# Fitting a nanobody to a charged helix on an OmpR family regulator

The site on this DNA-binding OmpR family response regulator from Phyllobacterium poses a problem of mixed chemistry. One helix carries arginines, glutamates and exposed hydrophobic side chains, so a binder has to satisfy both charges while covering a greasy patch. Nothing here is measured: all structures and outcomes are computed.

Target sequence: MTHLSKILIIVPDRGFRRSIEFALEVEGYKAVSFSTMDAASDEIQASKADCAVIDETALKNDSASWNTLRHVPIPVIMLVDRAHPFPEASFVRFLIKPVFGNALITEIRKLTGDKPDPSDTSLRENP

Starting nanobody: QVQLVESGGGSVQAGGSLRLSCAASGSTLSNYIMGWFRQAPGKEREGVAALIVGGGSTYYANSVKGRFTVSLDNAKNTVYLQMNSLKPEDTALYYCAAGRDDDSRPSFFAGMQYWGQGTQVTVSA

Predicted complex (target, then binder):
Amino acid sequence: MTHLSKILIIVPDRGFRRSIEFALEVEGYKAVSFSTMDAASDEIQASKADCAVIDETALKNDSASWNTLRHVPIPVIMLVDRAHPFPEASFVRFLIKPVFGNALITEIRKLTGDKPDPSDTSLRENP
Amino acid sequence: QVQLVESGGGSVQAGGSLRLSCAASGSTLSNYIMGWFRQAPGKEREGVAALIVGGGSTYYANSVKGRFTVSLDNAKNTVYLQMNSLKPEDTALYYCAAGRDDDSRPSFFAGMQYWGQGTQVTVSA
């Protein structure tokens, strides 16, 4: 495989953002990260990333903000503190925090077309 | 100003082991992320392993999981990469890198500010 999937990360908390960046980069992904949706807007519209990983804290807590994810031109995985009943966002995959590396990598592989690996495991330890 | 000096590279047959050292000087590493990278001829440099010094968290590329271990000796200000069960595919120039863990980093590996000159690892079949 000579093509590296590029993953957009939008996570306000710096420590958590570092953890996501690393988990992806050691698995061979190219990561680019931002603390806010606004800072990431050019990267989103350029449609150069294969998938976006977005912490819910990067969005306003309203259905209109979550509905804008429908217009993001790449697949989205939302990281959430608890299950959210936002029906208008049913097209978006959710992962409940704390997120373990193998769960995130598995969802990314499904969304980017990378070959699934049933033996995929993460050596990343939780803090 | 941080200076990094790698050592411990060499030639070994497949299945063998090597330990790389990265001695740091010029600053303590307490607020740093340390990383090991490698580059084979004609290929892009890739991340191998990393250590967040303050928290002690370690991370590994999938290709080296279970075979490589990164560790830190605070007293010697030195980071190690223990490489076991070496394969010909591990042949590369290995670099140690360090960067401050702050908000200015574009990503984990892209934020490395200081680099060693590299040490060659050659694994023959």
């Amino acid at each position: 495989m000579t093509h590296l999937s590029k993953i957009l990360i939008i996570v306000p908390d710096r420590g958590f953002r570092r953890s996501i960046e690393f988990a992806l980069e050691v698995e061979g992904y190219k990561a680019v990260s931002f603390s806010t949706m606004d800072a990431a807007s050019d990267e989103i519209q350029a449609s150069k990333a294969d998938c976006a990983v977005i912490d819910e804290t990067a969005l306003k807590n309203d259905s209109a903000s979550w509905n804008t994810l429908r217009h993001v031109p790449i697949p989205v995985i939302m990281l959430v503190d608890r299950a959210h009943p936002f029906p208008e966002a049913s097209f978006v995959r959710f992962l409940i925090k704390p997120v373990f590396g193998n769960a995130l990598i598995t969802e990314i592989r499904k969304l980017t077309g990378d070959k699934p690996d049933p033996s995929d495991t993460s050596l990343r330890e939780n803090p | 100003q941080v200076q990094l000096v790698e050592s411990g590279g060499g030639s070994v047959q497949a299945g063998g082991s090597l330990r790389l050292s990265c001695a740091a000087s010029g600053s303590t590493l307490s607020n740093y992320i340390m990383g090991w990278f490698r580059q084979a001829p004609g290929k892009e440099r890739e991340g191998v392993a990393a250590l967040i010094v303050g928290g002690g968290s370690t991370y590994y590329a999938n290709s080296v999981k279970g075979r490589f271990t990164v560790s830190l000796d605070n007293a010697k200000n030195t980071v190690y990469l223990q490489m076991n069960s070496l394969k010909p595919e591990d042949t590369a120039l290995y670099y140690c890198a360090a960067g401050r863990d702050d908000d200015s980093r574009p990503s984990f590996f892209a934020g490395m500010q200081y680099w060693g000159q590299g040490t060659q690892v050659t694994v023959s079949a």

Numbering runs sequentially along each chain, with no antibody scheme. In the starting model, the nanobody's D101 and D103 form salt bridges with target R14, R17 and R18, while its F108 and F109 lie against target F22. Each mutant is compared with the parent sequence, meaning the best design so far.

## Mutant 1

Changing F to N at position 109, in CDR3, is predicted to weaken binding. The parent's ring rests on target F22, E25 and V26, and its backbone hydrogen-bonds to E25. The mutant cannot be placed reliably, but a small polar amide is probably poor cover for this largely hydrophobic patch.

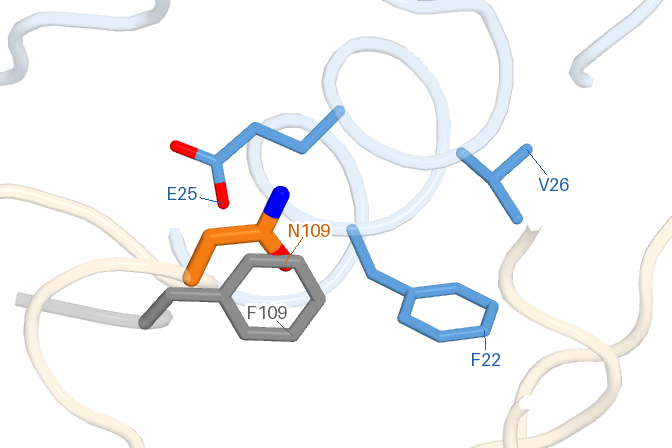
F to N at position 109 beside target F22, E25 and V26, with the old side chain gray, the new one orange and target residues blue. Each close-up shows one of several predicted models, with close polar atoms joined by dashes; the text counts only contacts that most of the models share.

## Mutant 2

With S to V at position 107, also in CDR3, computed binding goes down sharply. The serine hydrogen-bonds to target E25. Valine has no hydroxyl and adds a branch, either of which could matter; the model settles on no dependable arrangement.

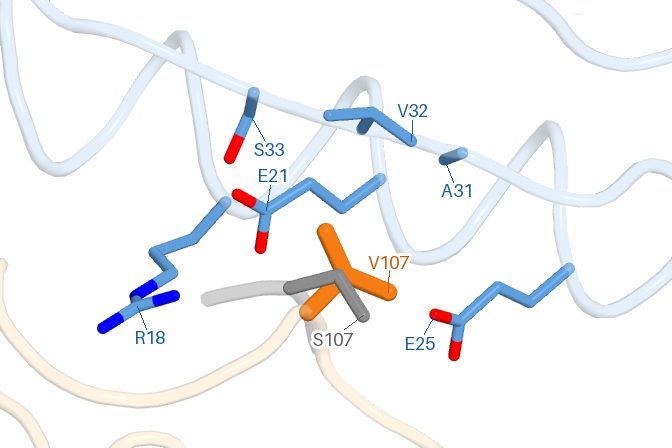
S to V at position 107, with target E21, E25 and A31 among its neighbors.

## Mutant 3

The pair A to S at position 50, in CDR2, and F to Y at position 109 underperforms in silico. Both original residues touch target F22, and each mutation adds a hydroxyl to that nonpolar contact. Burying them may be costly, but the binding geometry is uncertain and neither can be blamed alone.

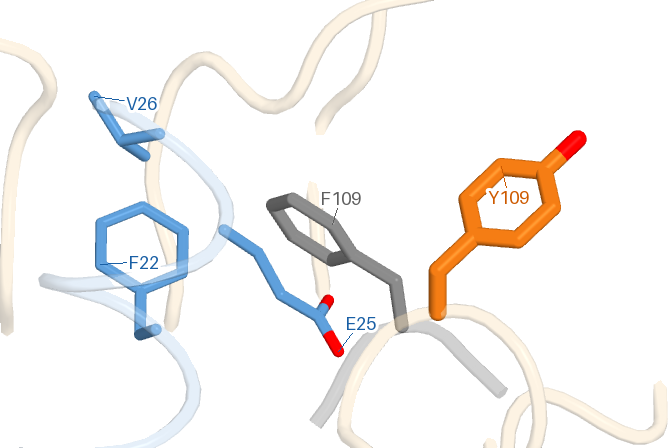
F to Y at position 109 near target F22, E25 and V26.

## Mutant 4

Combining F to N at position 108 with F to H at position 109 makes predicted affinity decrease steeply. Together the two phenylalanines cover target R18, E21, F22, E25 and V26. No trustworthy complex emerges with the smaller, more polar pair, plausibly because so much hydrophobic surface goes at once.

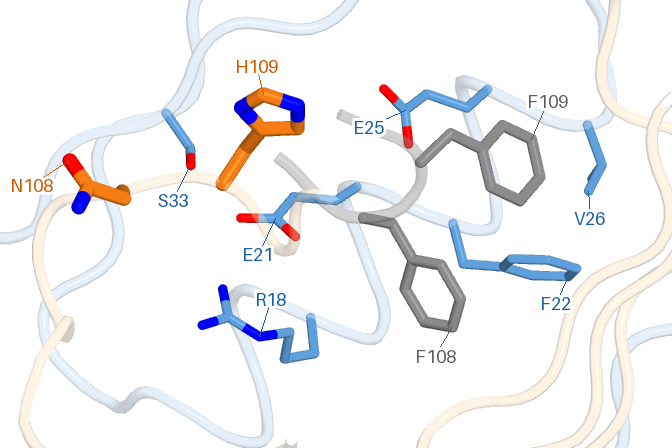
F to N at position 108 and F to H at position 109, laid onto the parent's pose near target E21, F22, E25 and V26.

## Mutant 5

S to N at position 107 is computed to be unfavorable. Asparagine can donate a hydrogen bond, but its longer reach may not reproduce serine's bond to target E25. The mutant's placement is too uncertain to check.

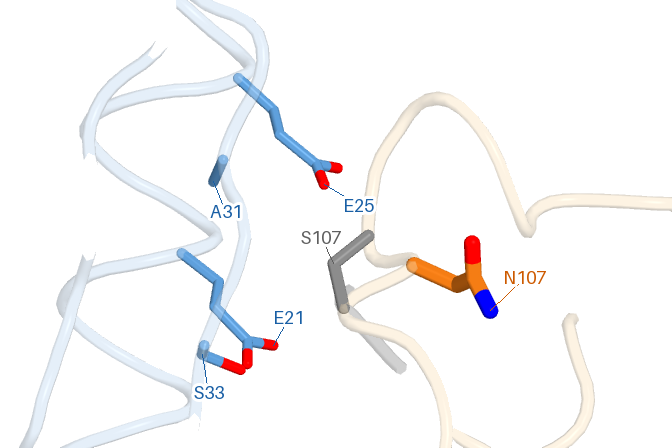
S to N at position 107 beside target E21, E25, A31 and S33.

## Mutant 6

I to L at position 33, in CDR1, together with Y to H at position 59, in CDR2, outperforms the parent in silico. Leucine lies against target R18, as isoleucine does. Histidine keeps the tyrosine's contact with target F22 and adds S19, a reasonable setting for a small polar ring. Elsewhere, binder N62 gains a hydrogen bond to target N102, and binder F108 leaves R18. The credit cannot be divided, and both mutations enter the parent sequence.

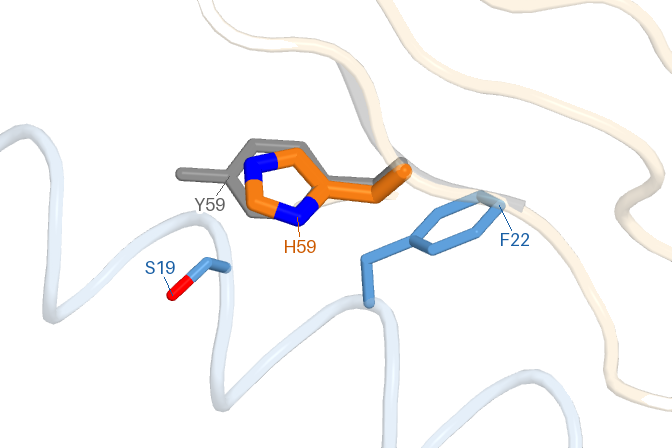
Y to H at position 59 near target S19 and F22, with the old binder laid onto the new pose.

## Mutant 7

H to Y at position 59, D to E at position 103 and S to E at position 107 are together predicted to weaken binding greatly. In the parent, H59 meets target S19 and F22, D103 pairs with target R14 and R17, and S107 bonds to target E25. The mutant has no credible docking. Repulsion between the new E107 and target E25 is a likely contributor, though lengthening the acid at 103 could also disturb its salt bridges.

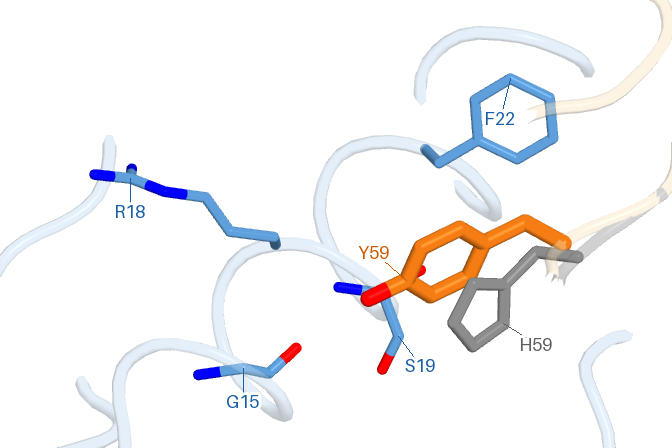
H to Y at position 59, laid onto the parent's pose by target G15, R18, S19 and F22.

## Mutant 8

On changing L to M at position 33, computed binding goes up. Methionine still lies against target R18, where its flexible chain may fit well. Binder S107 picks up target A31, and binder R105 moves off R18, ending both a packing contact and a close approach of like charges. Which shift matters is unclear. M33 joins the parent sequence.

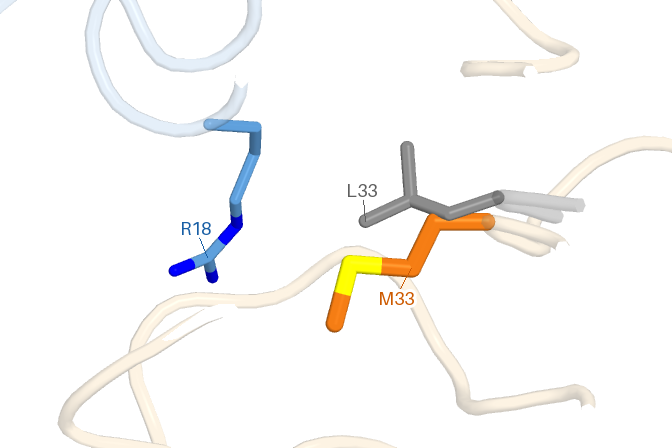
L to M at position 33 next to target R18.

## Mutant 9

H to Y at position 59 with M to F at position 112, in CDR3, leaves predicted affinity essentially unchanged. Tyrosine keeps target S19 and F22 and also reaches R18, while neither residue at 112 touches the target consistently. Binder F108 regains R18, but binder M33 and I52 lose it, and D101 stops packing against target R14. These exchanges may cancel, and the parent stays.

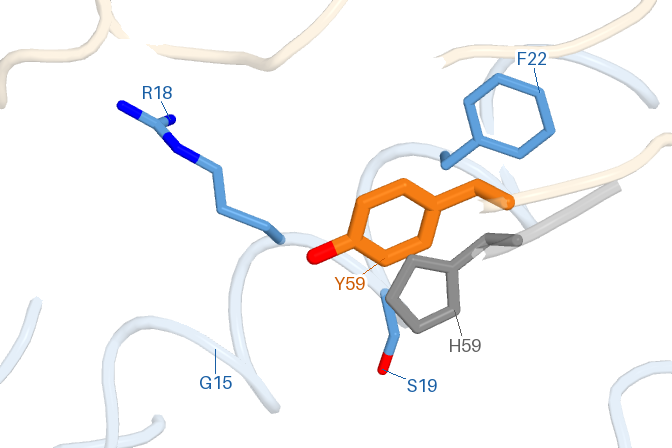
H to Y at position 59 among target G15, R18, S19 and F22.

## Mutant 10

G to S at position 55, in CDR2, with H to Y at position 59 is computed to be about neutral. Position 55 has no persistent target contact either way, and tyrosine meets the same S19 and F22 as histidine. Either ring appears acceptable here, and the parent is retained.

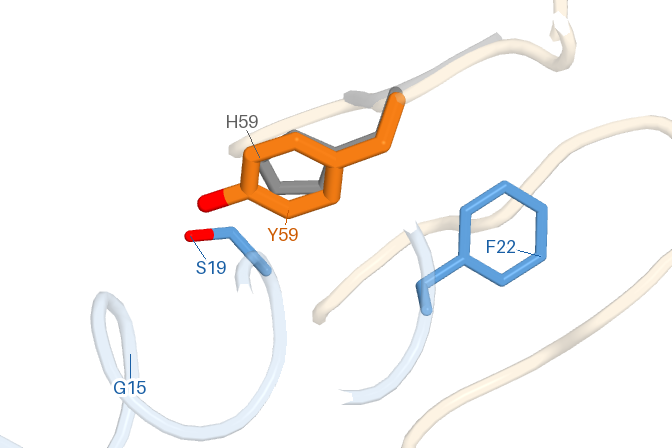
H to Y at position 59 alongside target G15, S19 and F22.

## Mutant 11

Predicted affinity decreases markedly with F to L at position 108. The parent's ring lies on target E21 and F22, with backbone hydrogen bonds to E21 and E25. Leucine yields no reliable complex, suggesting that hydrophobicity is not enough without phenylalanine's shape.

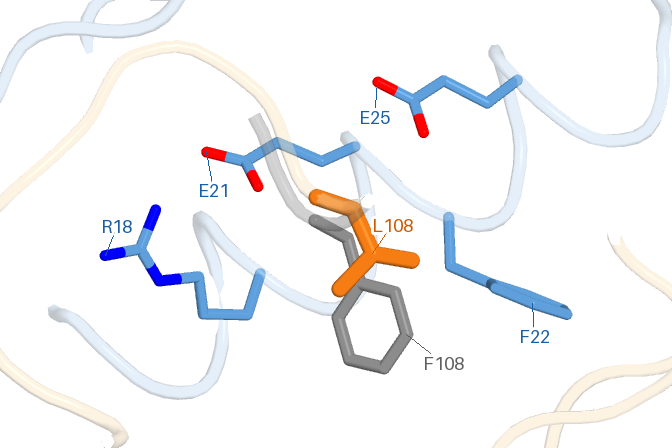
F to L at position 108 beside target R18, E21, F22 and E25.

## Mutant 12

F to K at position 108 is computed to be strongly unfavorable. Lysine could in principle pair with target E21 or E25, but the model finds no convincing fit. It gives up the flat face against F22 and may bring positive charge near R18.

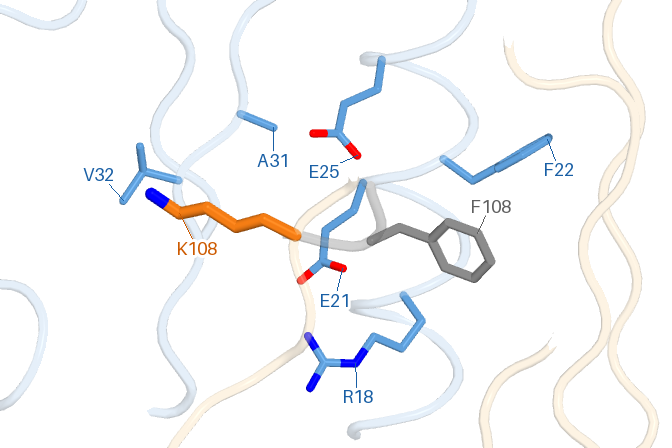
F to K at position 108, laid onto the parent's pose near target R18, E21, F22 and E25.

## Mutant 13

With F to Y at position 108, computed binding goes down by a wide margin. Tyrosine keeps the packing on target E21 and F22 and both backbone hydrogen bonds, and even adds R18, so the contacts do not explain the loss. The hydroxyl may simply be costly to accommodate.

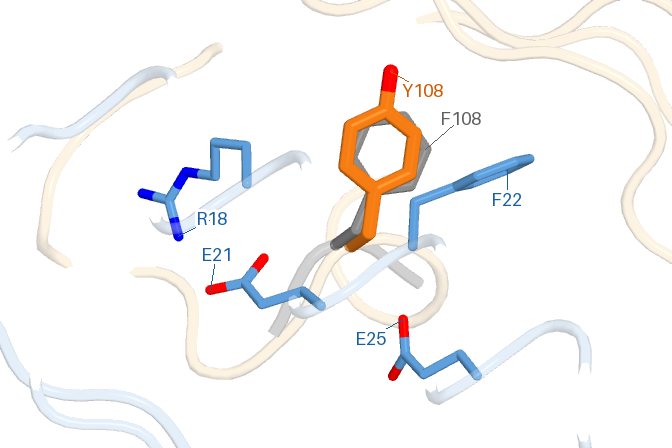
F to Y at position 108 against target R18, E21, F22 and E25.

## Mutant 14

S to T at position 107 underperforms in silico. Threonine preserves the hydrogen bond to target E25 and the contact with A31, and adds E21. However, the backbone hydrogen bond between neighboring P106 and target S33 disappears. The extra methyl probably nudges the loop, consistent with every larger residue tried here faring worse than serine.

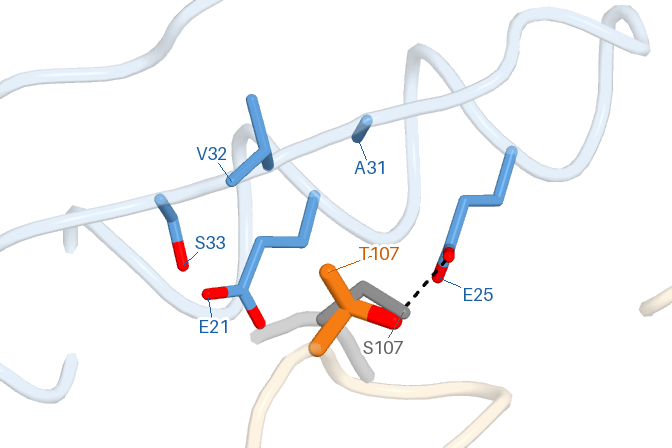
S to T at position 107 near target E21, E25, A31 and S33.

## Mutant 15

M to I at position 33, G to S at position 55 and M to F at position 112 are together predicted to strengthen binding. Isoleucine only grazes target R18, and positions 55 and 112 remain without lasting target contacts. Binder F108 and R105 return to R18, like-charge approach included, while D101 loses its packing on target R14. The contacts offer no clear explanation, and no single mutation can take the credit. All three are kept.

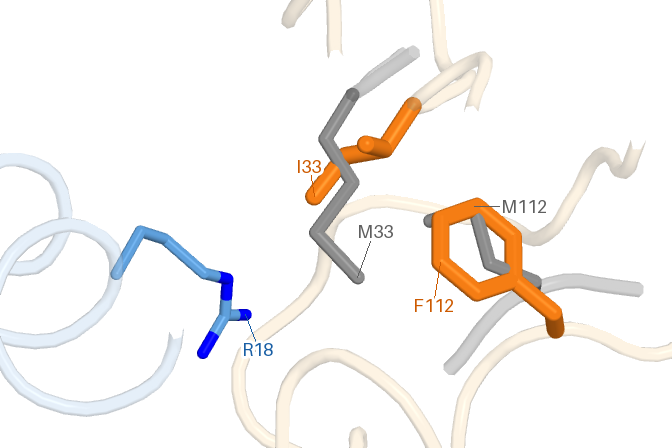
M to I at position 33 and M to F at position 112, shown with target R18.

## What this target wants

Mutant 15 is the best design overall, with a confidently modelled interface and far stronger predicted binding than the start. Its net mutations are G to S at position 55, Y to H at position 59 and M to F at position 112.

Final nanobody: QVQLVESGGGSVQAGGSLRLSCAASGSTLSNYIMGWFRQAPGKEREGVAALIVGSGSTHYANSVKGRFTVSLDNAKNTVYLQMNSLKPEDTALYYCAAGRDDDSRPSFFAGFQYWGQGTQVTVSA

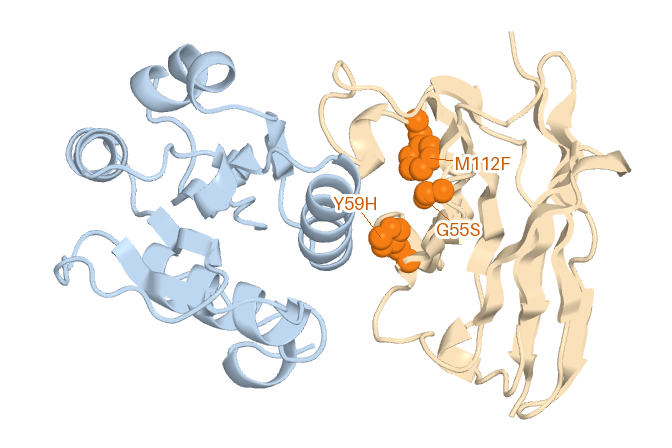
The final complex, with the target pale blue, the binder pale orange and side chains that differ from the start as orange spheres.

The predictions favor an intact CDR3 core. Binder positions 108 and 109 call for phenylalanine over the surface around target F22, and position 107 for serine, small enough to bond to target E25 while P106 meets the backbone of S33. Aspartates at 101 and 103 complement target R14, R17 and R18, although neither is tested alone.

Around that core, binder A50, I52 and A61 supply nonpolar contacts to target F22, R18 and V26 respectively. Position 59 accepts histidine or tyrosine, and position 33 tolerates several nonpolar side chains. The predictions argue against anything larger at 107, polar residues at 109, and even conservative replacements at 108.